# Designing a minibinder for a limpet CARD protein

An aspartate sits in the middle of this binding site, a negative charge with leucine, alanine and phenylalanine for neighbours. It belongs to our target, a CARD domain-containing protein from the limpet Patella caerulea. We edit a 67-residue minibinder against it, building each mutant on the best design so far, the current lead, and comparing the two. Every structure and binding effect here is computed, not measured.

Target sequence: MDQEKGRKPMSPQDQKQIQKNWGFLRENLRDHITLIRDALFAKMVLNTVDKAKIDKVIKTDDDDTAIDELLKILMRSDDGSFEKFVCCLKECGFHHMVTELCSEDNQDEDIVTTGEGG

Starting binder: SERERFLRQMSDFLESLAREAAEALEKLRRAGASEGELEEMRRAYRSILRTARKNLQALLREIEARQ

Structure prediction before any mutation:
């Protein structure tokens, strides 16, 4: 994971977005696991090892479990990977997912403190 | 060579993507998908393939620049 020192990890805010929306993401991507896997691999968010793990889970378990594995990998990815994931959703035609992920309800109104980075 | 190994991996990956696209379209067709739904899937994989080629070519250029 951290082979190159100085790589920036995904921000806590982006990680929280993924965690908060985990069920929504699984439900909406389960029938499209191979499409989103391919889109993320094309953008190099997934590397060869990551893809092999997902491919194995698809074969040995089910698509829901494969989505869970994909999201775990995304959580451990570099800064900017969540933006690439959102771009993949757009390019794959999942505009409704992008709208929902960016809605005011999903931004969580409990974020009242300022300046506290993650 | 490293360059020749990468080119083979790149070609294999792009062929695999093309196969995935054909399988996804066939599944949608069997499920009774509309022409609009089929066209959306084609567009998605076309974009994926374009992105993959672009990124793989950039990596190839980096390999060539290091040698």
């Amino acid at each position: 994971m951290d082979q190159e020192k100085g790589r920036k990890p995904m921000s806590p805010q982006d990680q929280k977005q993924i965690q908060k929306n985990w069920g929504f993401l699984r439900e909406n991507l389960r029938d499209h696991i191979t499409l989103i896997r391919d889109a993320l691999f094309a953008k190099m968010v997934l590397n060869t090892v990551d893809k092999a793990k997902i491919d194995k889970v698809i074969k040995t378990d089910d698509d829901d479990t494969a989505i869970d594995e994909l999201l775990k990998i995304l959580m451990r990815s570099d800064d900017g990977s969540f933006e690439k994931f959102v771009c993949c959703l757009k390019e794959c035609g999942f505009h409704h997912m992008v709208t929902e992920l960016c809605s005011e309800d999903n931004q969580d109104e409990d974020i009242v403190t300022t300046g506290e980075g993650g | 060579s490293e360059r020749e190994r990468f080119l083979r991996q790149m070609s294999d990956f792009l062929e695999s993507l093309a196969r995935e696209a054909a399988e996804a379209l066939e599944k949608l067709r069997r499920a009774g998908a509309s022409e609009g739904e089929l066209e959306e899937m084609r567009r998605a994989y076309r974009s994926i393939l374009r992105t993959a080629r672009k990124n793989l070519q950039a990596l190839l250029r980096e390999i060539e620049a290091r040698q």

In the starting model, that aspartate, target Asp38, hydrogen-bonds to binder Tyr45, with binder Leu17 and Ile48 alongside. The binder's first helix also reaches target Arg37 and Phe41, while its second runs from target Leu35 and Cys92 past Ala39 and Ala42 to Met44.

## 1. Ser47Arg

Q: Binder Ser47, on the second helix, just grazes target Glu91. What does a long, positive arginine do here?

A: It is predicted to weaken binding. Arg47 lies against Glu91 and hydrogen-bonds to its backbone, so the contacts alone don't explain the loss. Serine stays.

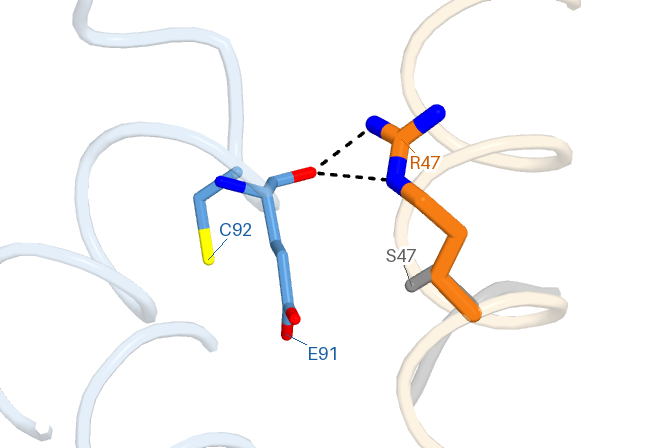
Ser47Arg near target Glu91 and Cys92, with the old side chain gray, the new one orange and target residues blue. The close-ups each come from a single predicted structure, whose polar contacts are dashed; the text goes by what most predictions agree on, which may be fewer bonds.

## 2. Glu20Gln

Q: Binder Glu20, on the first helix, forms a salt bridge with target Arg37 but also sits near the negative Asp38. What if it becomes neutral glutamine?

A: The mutant is a poorer predicted binder and cannot be placed reliably on the target. Losing the attraction to Arg37 probably costs more than easing the repulsion from Asp38 saves. The edit is dropped.

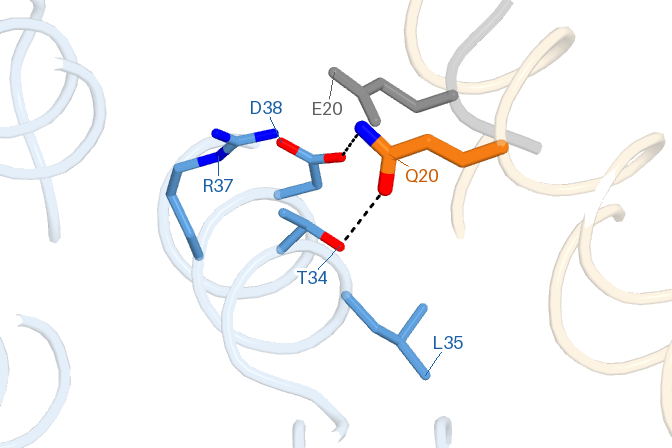
Glu20Gln with target Thr34, Leu35, Arg37 and Asp38.

## 3. Ile48Asn

Q: Binder Ile48, on the second helix, rests against target Asp38 and Ala39. How does polar asparagine compare?

A: Predicted binding is far weaker, and no dependable bound arrangement emerges. This spot likely needs a hydrocarbon surface, since an amide buried here would give up water with little in return. Isoleucine remains.

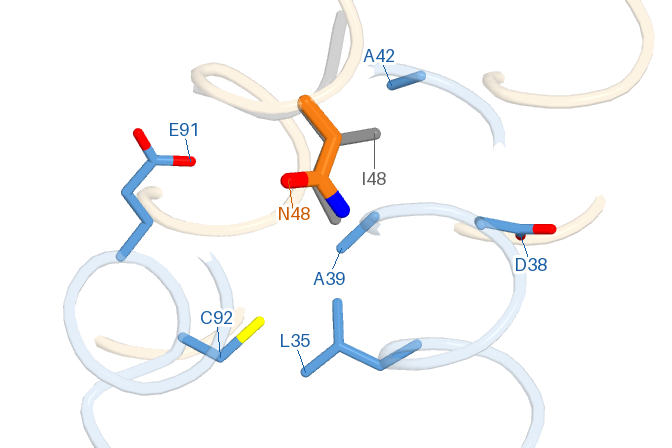
Ile48Asn with target Leu35, Asp38, Ala39 and Ala42.

## 4. Ala44Ile + Gln57Glu + Leu59Lys

Q: Along the binder's second helix, Ala44 touches target Cys92, Gln57 has no lasting partner on the target, and Leu59 meets target Met44. What happens when all three change?

A: The result is a far better predicted binder and becomes the current lead. Ile44 reaches target Leu35 as well as Cys92, Glu57 stays out of the interface, and Lys59 only brushes target Asp2. Fuller hydrophobic packing at position 44 is a plausible reason, but the edits arrive together, so none can take the credit alone.

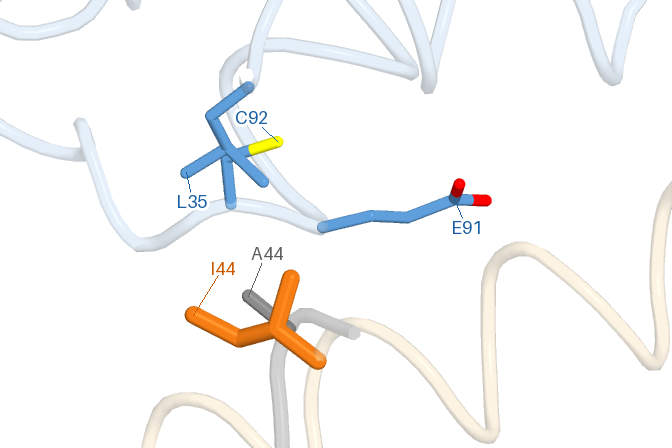
Ala44Ile with target Leu35, Glu91 and Cys92.

## 5. Ser16Arg

Q: Binder Ser16, on the first helix, lightly contacts target Phe41 and Lys51. How does arginine fare in its place?

A: The edit is predicted to weaken binding sharply and is discarded. Arg16 merely skims target Thr48. Elsewhere, binder Lys59 gains contact with target Met44, while binder Thr51 loses target Ala42. A bulky positive group may be unwelcome so near the positive Lys51.

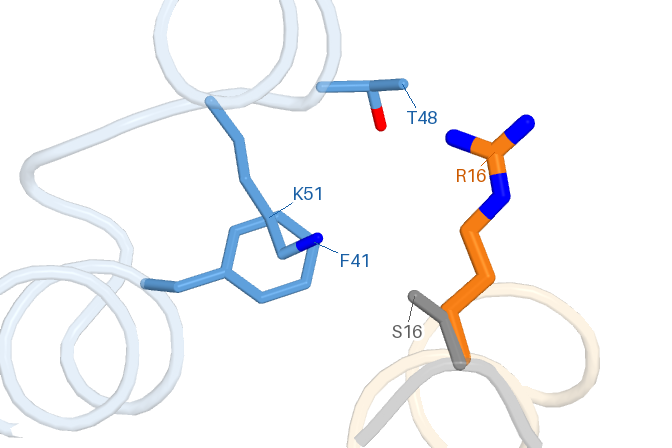
Ser16Arg with target Phe41, Thr48 and Lys51.

## 6. Ile44Leu + Ile48Ala + Glu62Asn

Q: In the current lead, Ile44 covers target Leu35 and Cys92, Ile48 sits against target Ala39, and Glu62, late in the second helix, makes no consistent contact. What comes of replacing all three?

A: A far poorer predicted binder, with no trustworthy placement on the target. Alanine may leave a hollow at position 48, and leucine may fit position 44 differently, but their effects can't be separated. None of the edits is kept.

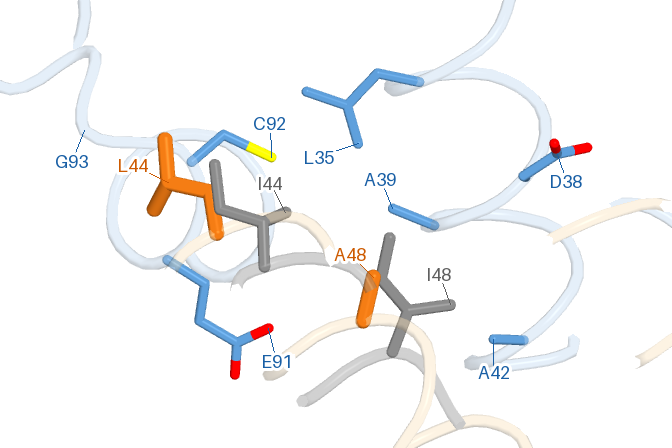
Ile44Leu and Ile48Ala with target Leu35, Asp38, Ala39 and Cys92.

## 7. Ser47Pro

Q: Binder Ser47 has no persistent target contact in the current lead. Does proline make a difference?

A: It is predicted to weaken binding greatly, so serine stays. Pro47 has no regular partner either, and binder Met41 loses its contact with target Leu35. Proline lacks the backbone NH that helical hydrogen bonding needs, so it probably distorts the helix carrying much of the interface.

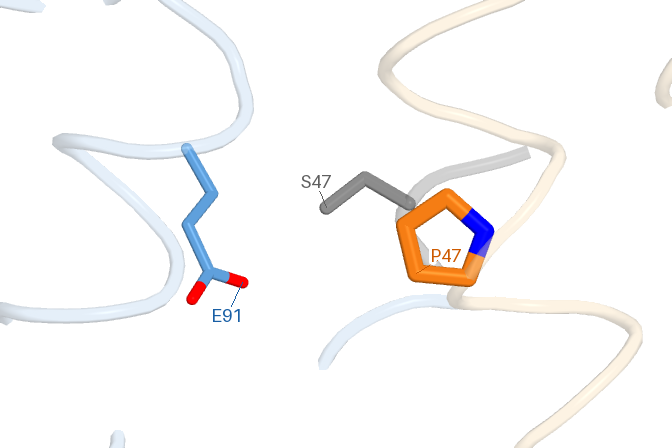
Ser47Pro near target Glu91.

## 8. Glu20Asp

Q: Binder Glu20 now forms salt bridges with target Arg37 and Lys51. It leans on target Asp38 and Lys51, its charge close to those of Asp38 and Asp55. What if it is one carbon shorter?

A: Shortening it is predicted to strengthen binding, and Asp20 joins the current lead. It keeps the salt bridges and still lies against Asp38, but is no longer near Asp55. Binder Ser16 gains a hydrogen bond to target Lys51 and binder Lys59 meets target Met44, though binder Met41 loses target Leu35. The likely benefit is similar attraction with less repulsion.

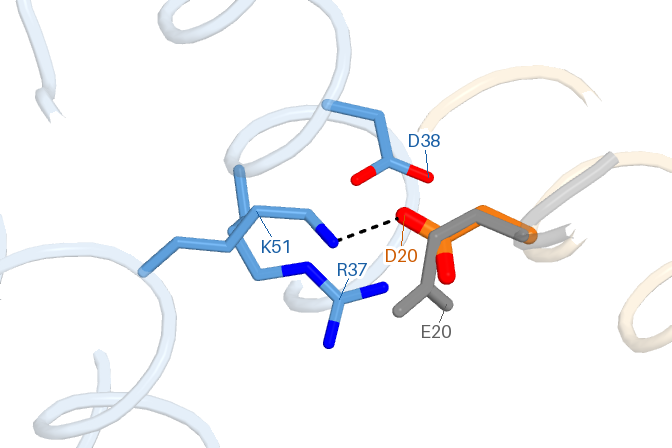
Glu20Asp with target Arg37, Asp38 and Lys51.

## 9. Gln9Glu

Q: Binder Gln9, on the first helix, has no sustained contact with the target. What does a negative charge do there?

A: This mutant is a better predicted binder and takes over as the current lead. Glu9 finds no steady partner, and binder Leu17 loses contact with target Ala42, so the contacts offer no explanation. Longer-range electrostatics or helix stability might contribute.

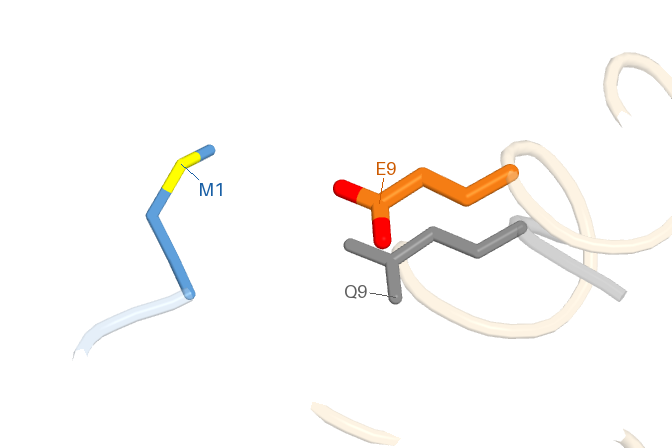
Gln9Glu with target Met1.

## 10. Ser16Gln + Tyr45Arg + Ile48Trp

Q: Binder Ser16 hydrogen-bonds to target Lys51. Binder Tyr45 lies across target Leu35 and Asp38, hydrogen-bonding to the latter, and binder Ile48 touches target Asp38 and Ala39. How does the site respond to glutamine, arginine and tryptophan?

A: Predicted binding weakens drastically, and the edits are dropped. The model settles on no convincing complex. Tryptophan may be too large for its space and arginine may miss tyrosine's ring packing, though any of the three could contribute.

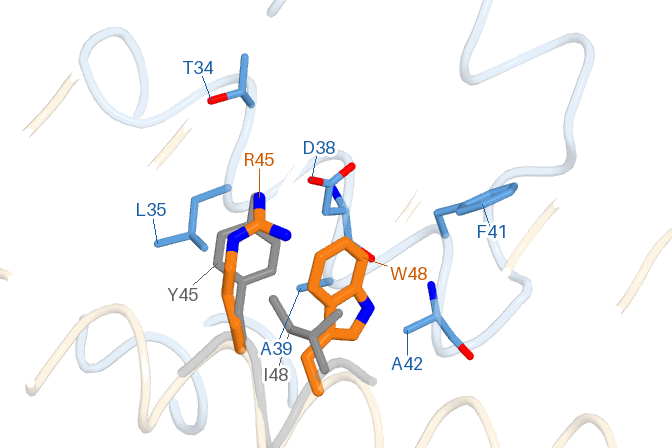
Ile48Trp and Tyr45Arg, overlaid on the earlier design's pose, with target Leu35, Asp38, Ala39 and Phe41.

## 11. Ile48Leu + Ala52Gln + Leu56Arg

Q: On successive turns of the binder's second helix, Ile48 meets target Asp38 and Ala39, Ala52 meets target Ala42, and Leu56 meets target Met44. What happens when this stripe is rewritten?

A: The mutant is a much poorer predicted binder and is set aside. Leu48 and Gln52 keep the same partners, but Arg56 hardly reaches Met44. On the binder's first helix, Phe13 trades target Met44 for Lys51, Leu17 loses target Phe41, and Asp20 gains target Thr34 but loses its Lys51 salt bridge. Larger polar side chains may disturb a close nonpolar fit, although no edit is isolated.

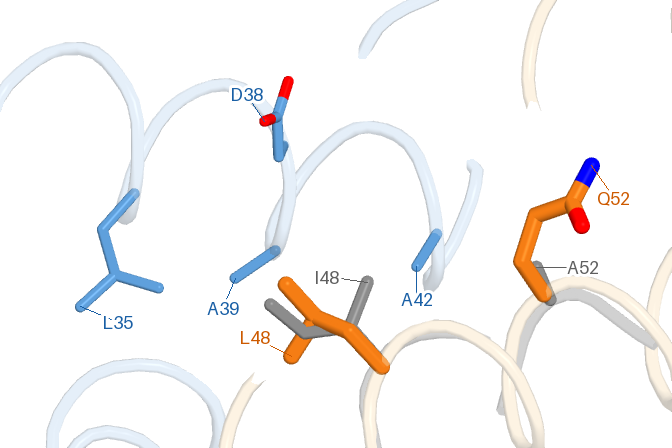
Ile48Leu and Ala52Gln with target Leu35, Asp38, Ala39 and Ala42.

## 12. Leu17Ile

Q: Binder Leu17 nestles against target Asp38 and Phe41. Does its isomer, isoleucine, behave differently?

A: The swap is predicted to weaken binding, so leucine is retained. Ile17 makes only glancing contact with Asp38. Binder Asp20 picks up target Thr34 and loses its salt bridge to Lys51, and binder Ile44 loses target Leu35. Branching nearer the backbone seems to spoil the reach toward Phe41.

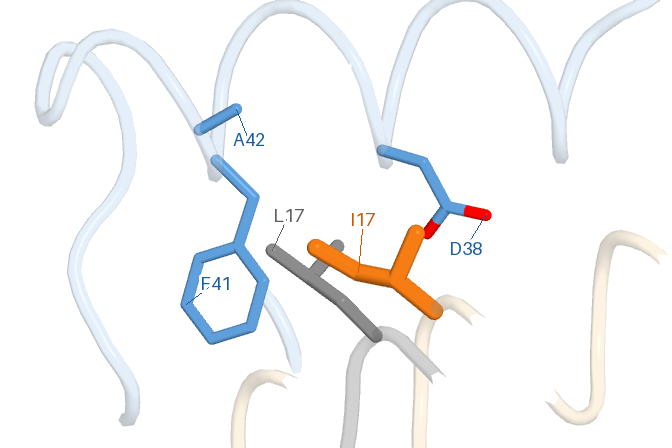
Leu17Ile with target Asp38, Phe41 and Ala42.

## 13. Leu17Lys + Tyr45Leu + Ile48Leu

Q: Binder Leu17, Tyr45 and Ile48 surround target Asp38 and also touch target Phe41, Leu35 and Ala39, respectively. What if a lysine and two leucines stand in?

A: Together they are predicted to weaken binding severely, leaving the binder's position uncertain. Lysine could in principle pair with Asp38, but it puts a charge in a packed spot, and Leu45 cannot supply tyrosine's hydrogen bond. Either may matter. The current lead stands.

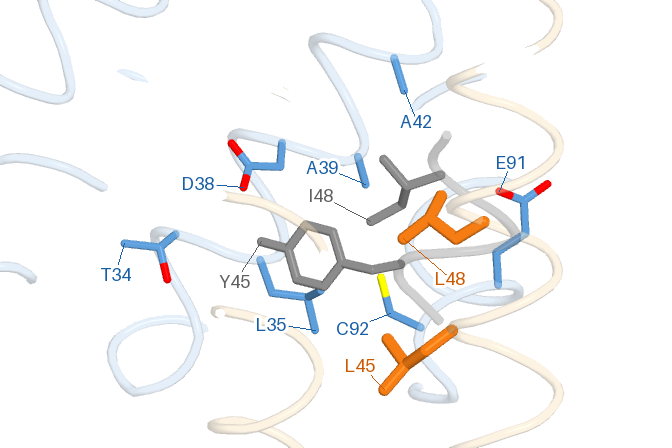
Ile48Leu and Tyr45Leu with target Leu35, Asp38, Ala39 and Ala42.

## 14. Ile44Glu + Ile48Val + Ala52Asn

Q: Binder Ile44 contacts target Leu35 and Cys92, binder Ile48 target Asp38 and Ala39, and binder Ala52 target Ala42. What follows from a valine flanked by polar replacements?

A: This is a poorer predicted binder, and it is not carried forward. It docks differently: Glu44 grazes target Phe41 and Lys51, Val48 rests on target Asp38 and Phe41, and Asn52 hydrogen-bonds to Asp38. The polar groups may suit the original nonpolar patches badly enough to favor another orientation.

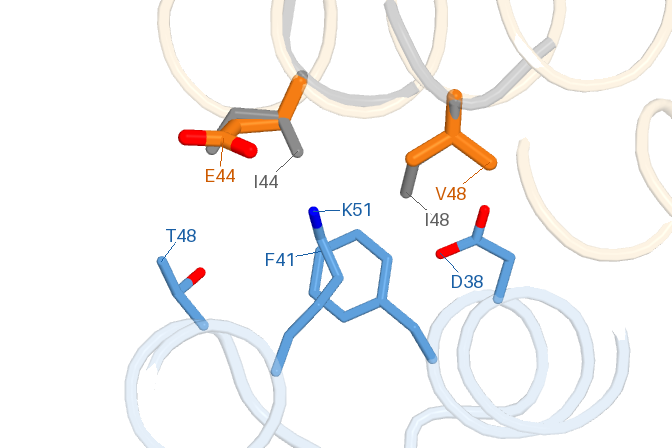
Ile48Val and Ile44Glu with target Asp38, Phe41, Thr48 and Lys51, the old binder overlaid on the new pose.

## 15. Ile48Val

Q: What does valine do on its own at binder position 48, where isoleucine touches target Asp38 and Ala39?

A: Predicted binding is essentially unchanged, and the current lead keeps isoleucine. Val48 holds the same partners. Binder Phe13 shifts from target Ala42 and Met44 to Asp38 and Lys51, binder Asp20 gains target Thr34, and binder Ser16 loses its hydrogen bond. A slightly smaller branched hydrocarbon apparently suffices, which points to the other edits as the previous mutant's problem.

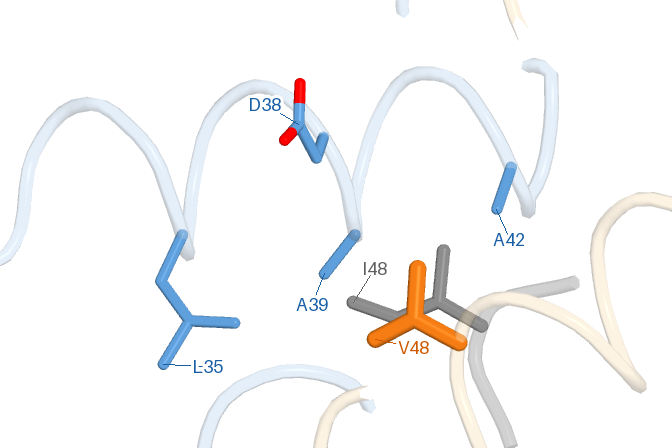
Ile48Val with target Leu35, Asp38, Ala39 and Ala42.

## 16. Thr51Val

Q: Binder Thr51, on the second helix, sits against target Ala42. What if a methyl replaces its hydroxyl?

A: The mutant is a comparable predicted binder, so threonine stays. Val51 touches target Ala42 and Lys43. Binder Glu9 now contacts and hydrogen-bonds to target Thr48, and binder Met10 reaches target Phe41. Meanwhile, binder Phe13 loses target Ala42 and Met44, and binder Ser16 its bond to target Lys51. Gains and losses may cancel, and the hydroxyl looks dispensable.

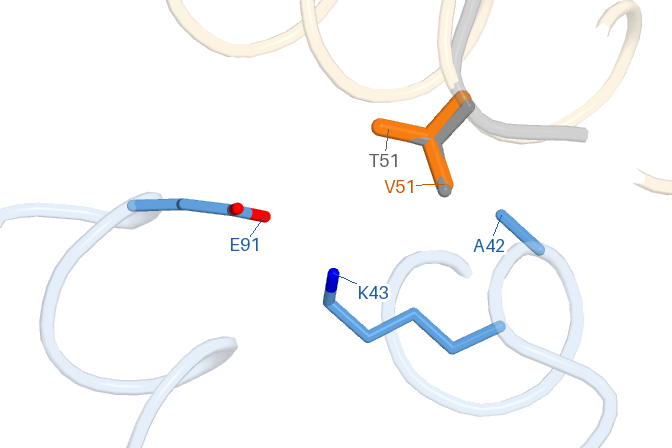
Thr51Val with target Ala42, Lys43 and Glu91.

## The final design

The best design is mutant 9, carrying Gln9Glu + Glu20Asp + Ala44Ile + Gln57Glu + Leu59Lys. It is a far better predicted binder than the starting design, and its interface is modelled with confidence.

Final binder: SERERFLREMSDFLESLARDAAEALEKLRRAGASEGELEEMRRIYRSILRTARKNLEAKLREIEARQ

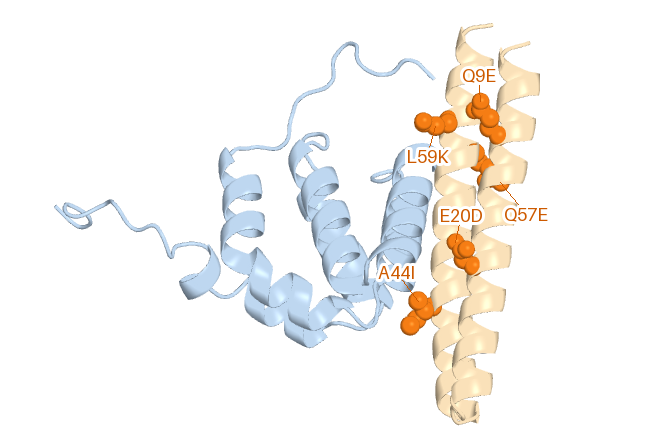
The final complex, with the target pale blue, the binder pale orange and side chains that differ from the start as orange spheres.

## What this target wants

The predictions favor close, mostly nonpolar packing around target Asp38. Binder Tyr45 supplies a hydrogen bond, position 17 prefers leucine to isoleucine, and position 48 takes isoleucine or valine. Binder Phe13 extends the patch over target Phe41, Ala42 and Met44. The favored design also sets Ile44 against target Leu35 and Cys92, a small Ala52 against target Ala42, and Leu56 against target Met44, although these three, like Tyr45, are only edited in combinations.

At the polar edge, the predictions favor a short acid at binder position 20, pairing with target Arg37 and Lys51 while staying clear of Asp55, and serine over arginine at position 16. Binder Asn55 hydrogen-bonds to the backbone of target Ala42. Binder position 51 accepts threonine or valine, and glutamate is preferred to glutamine at position 9 for reasons the contacts don't reveal.

The predictions discourage asparagine at binder position 48, arginine or proline at 47, and combinations that bring polar or oversized side chains into the closely packed face.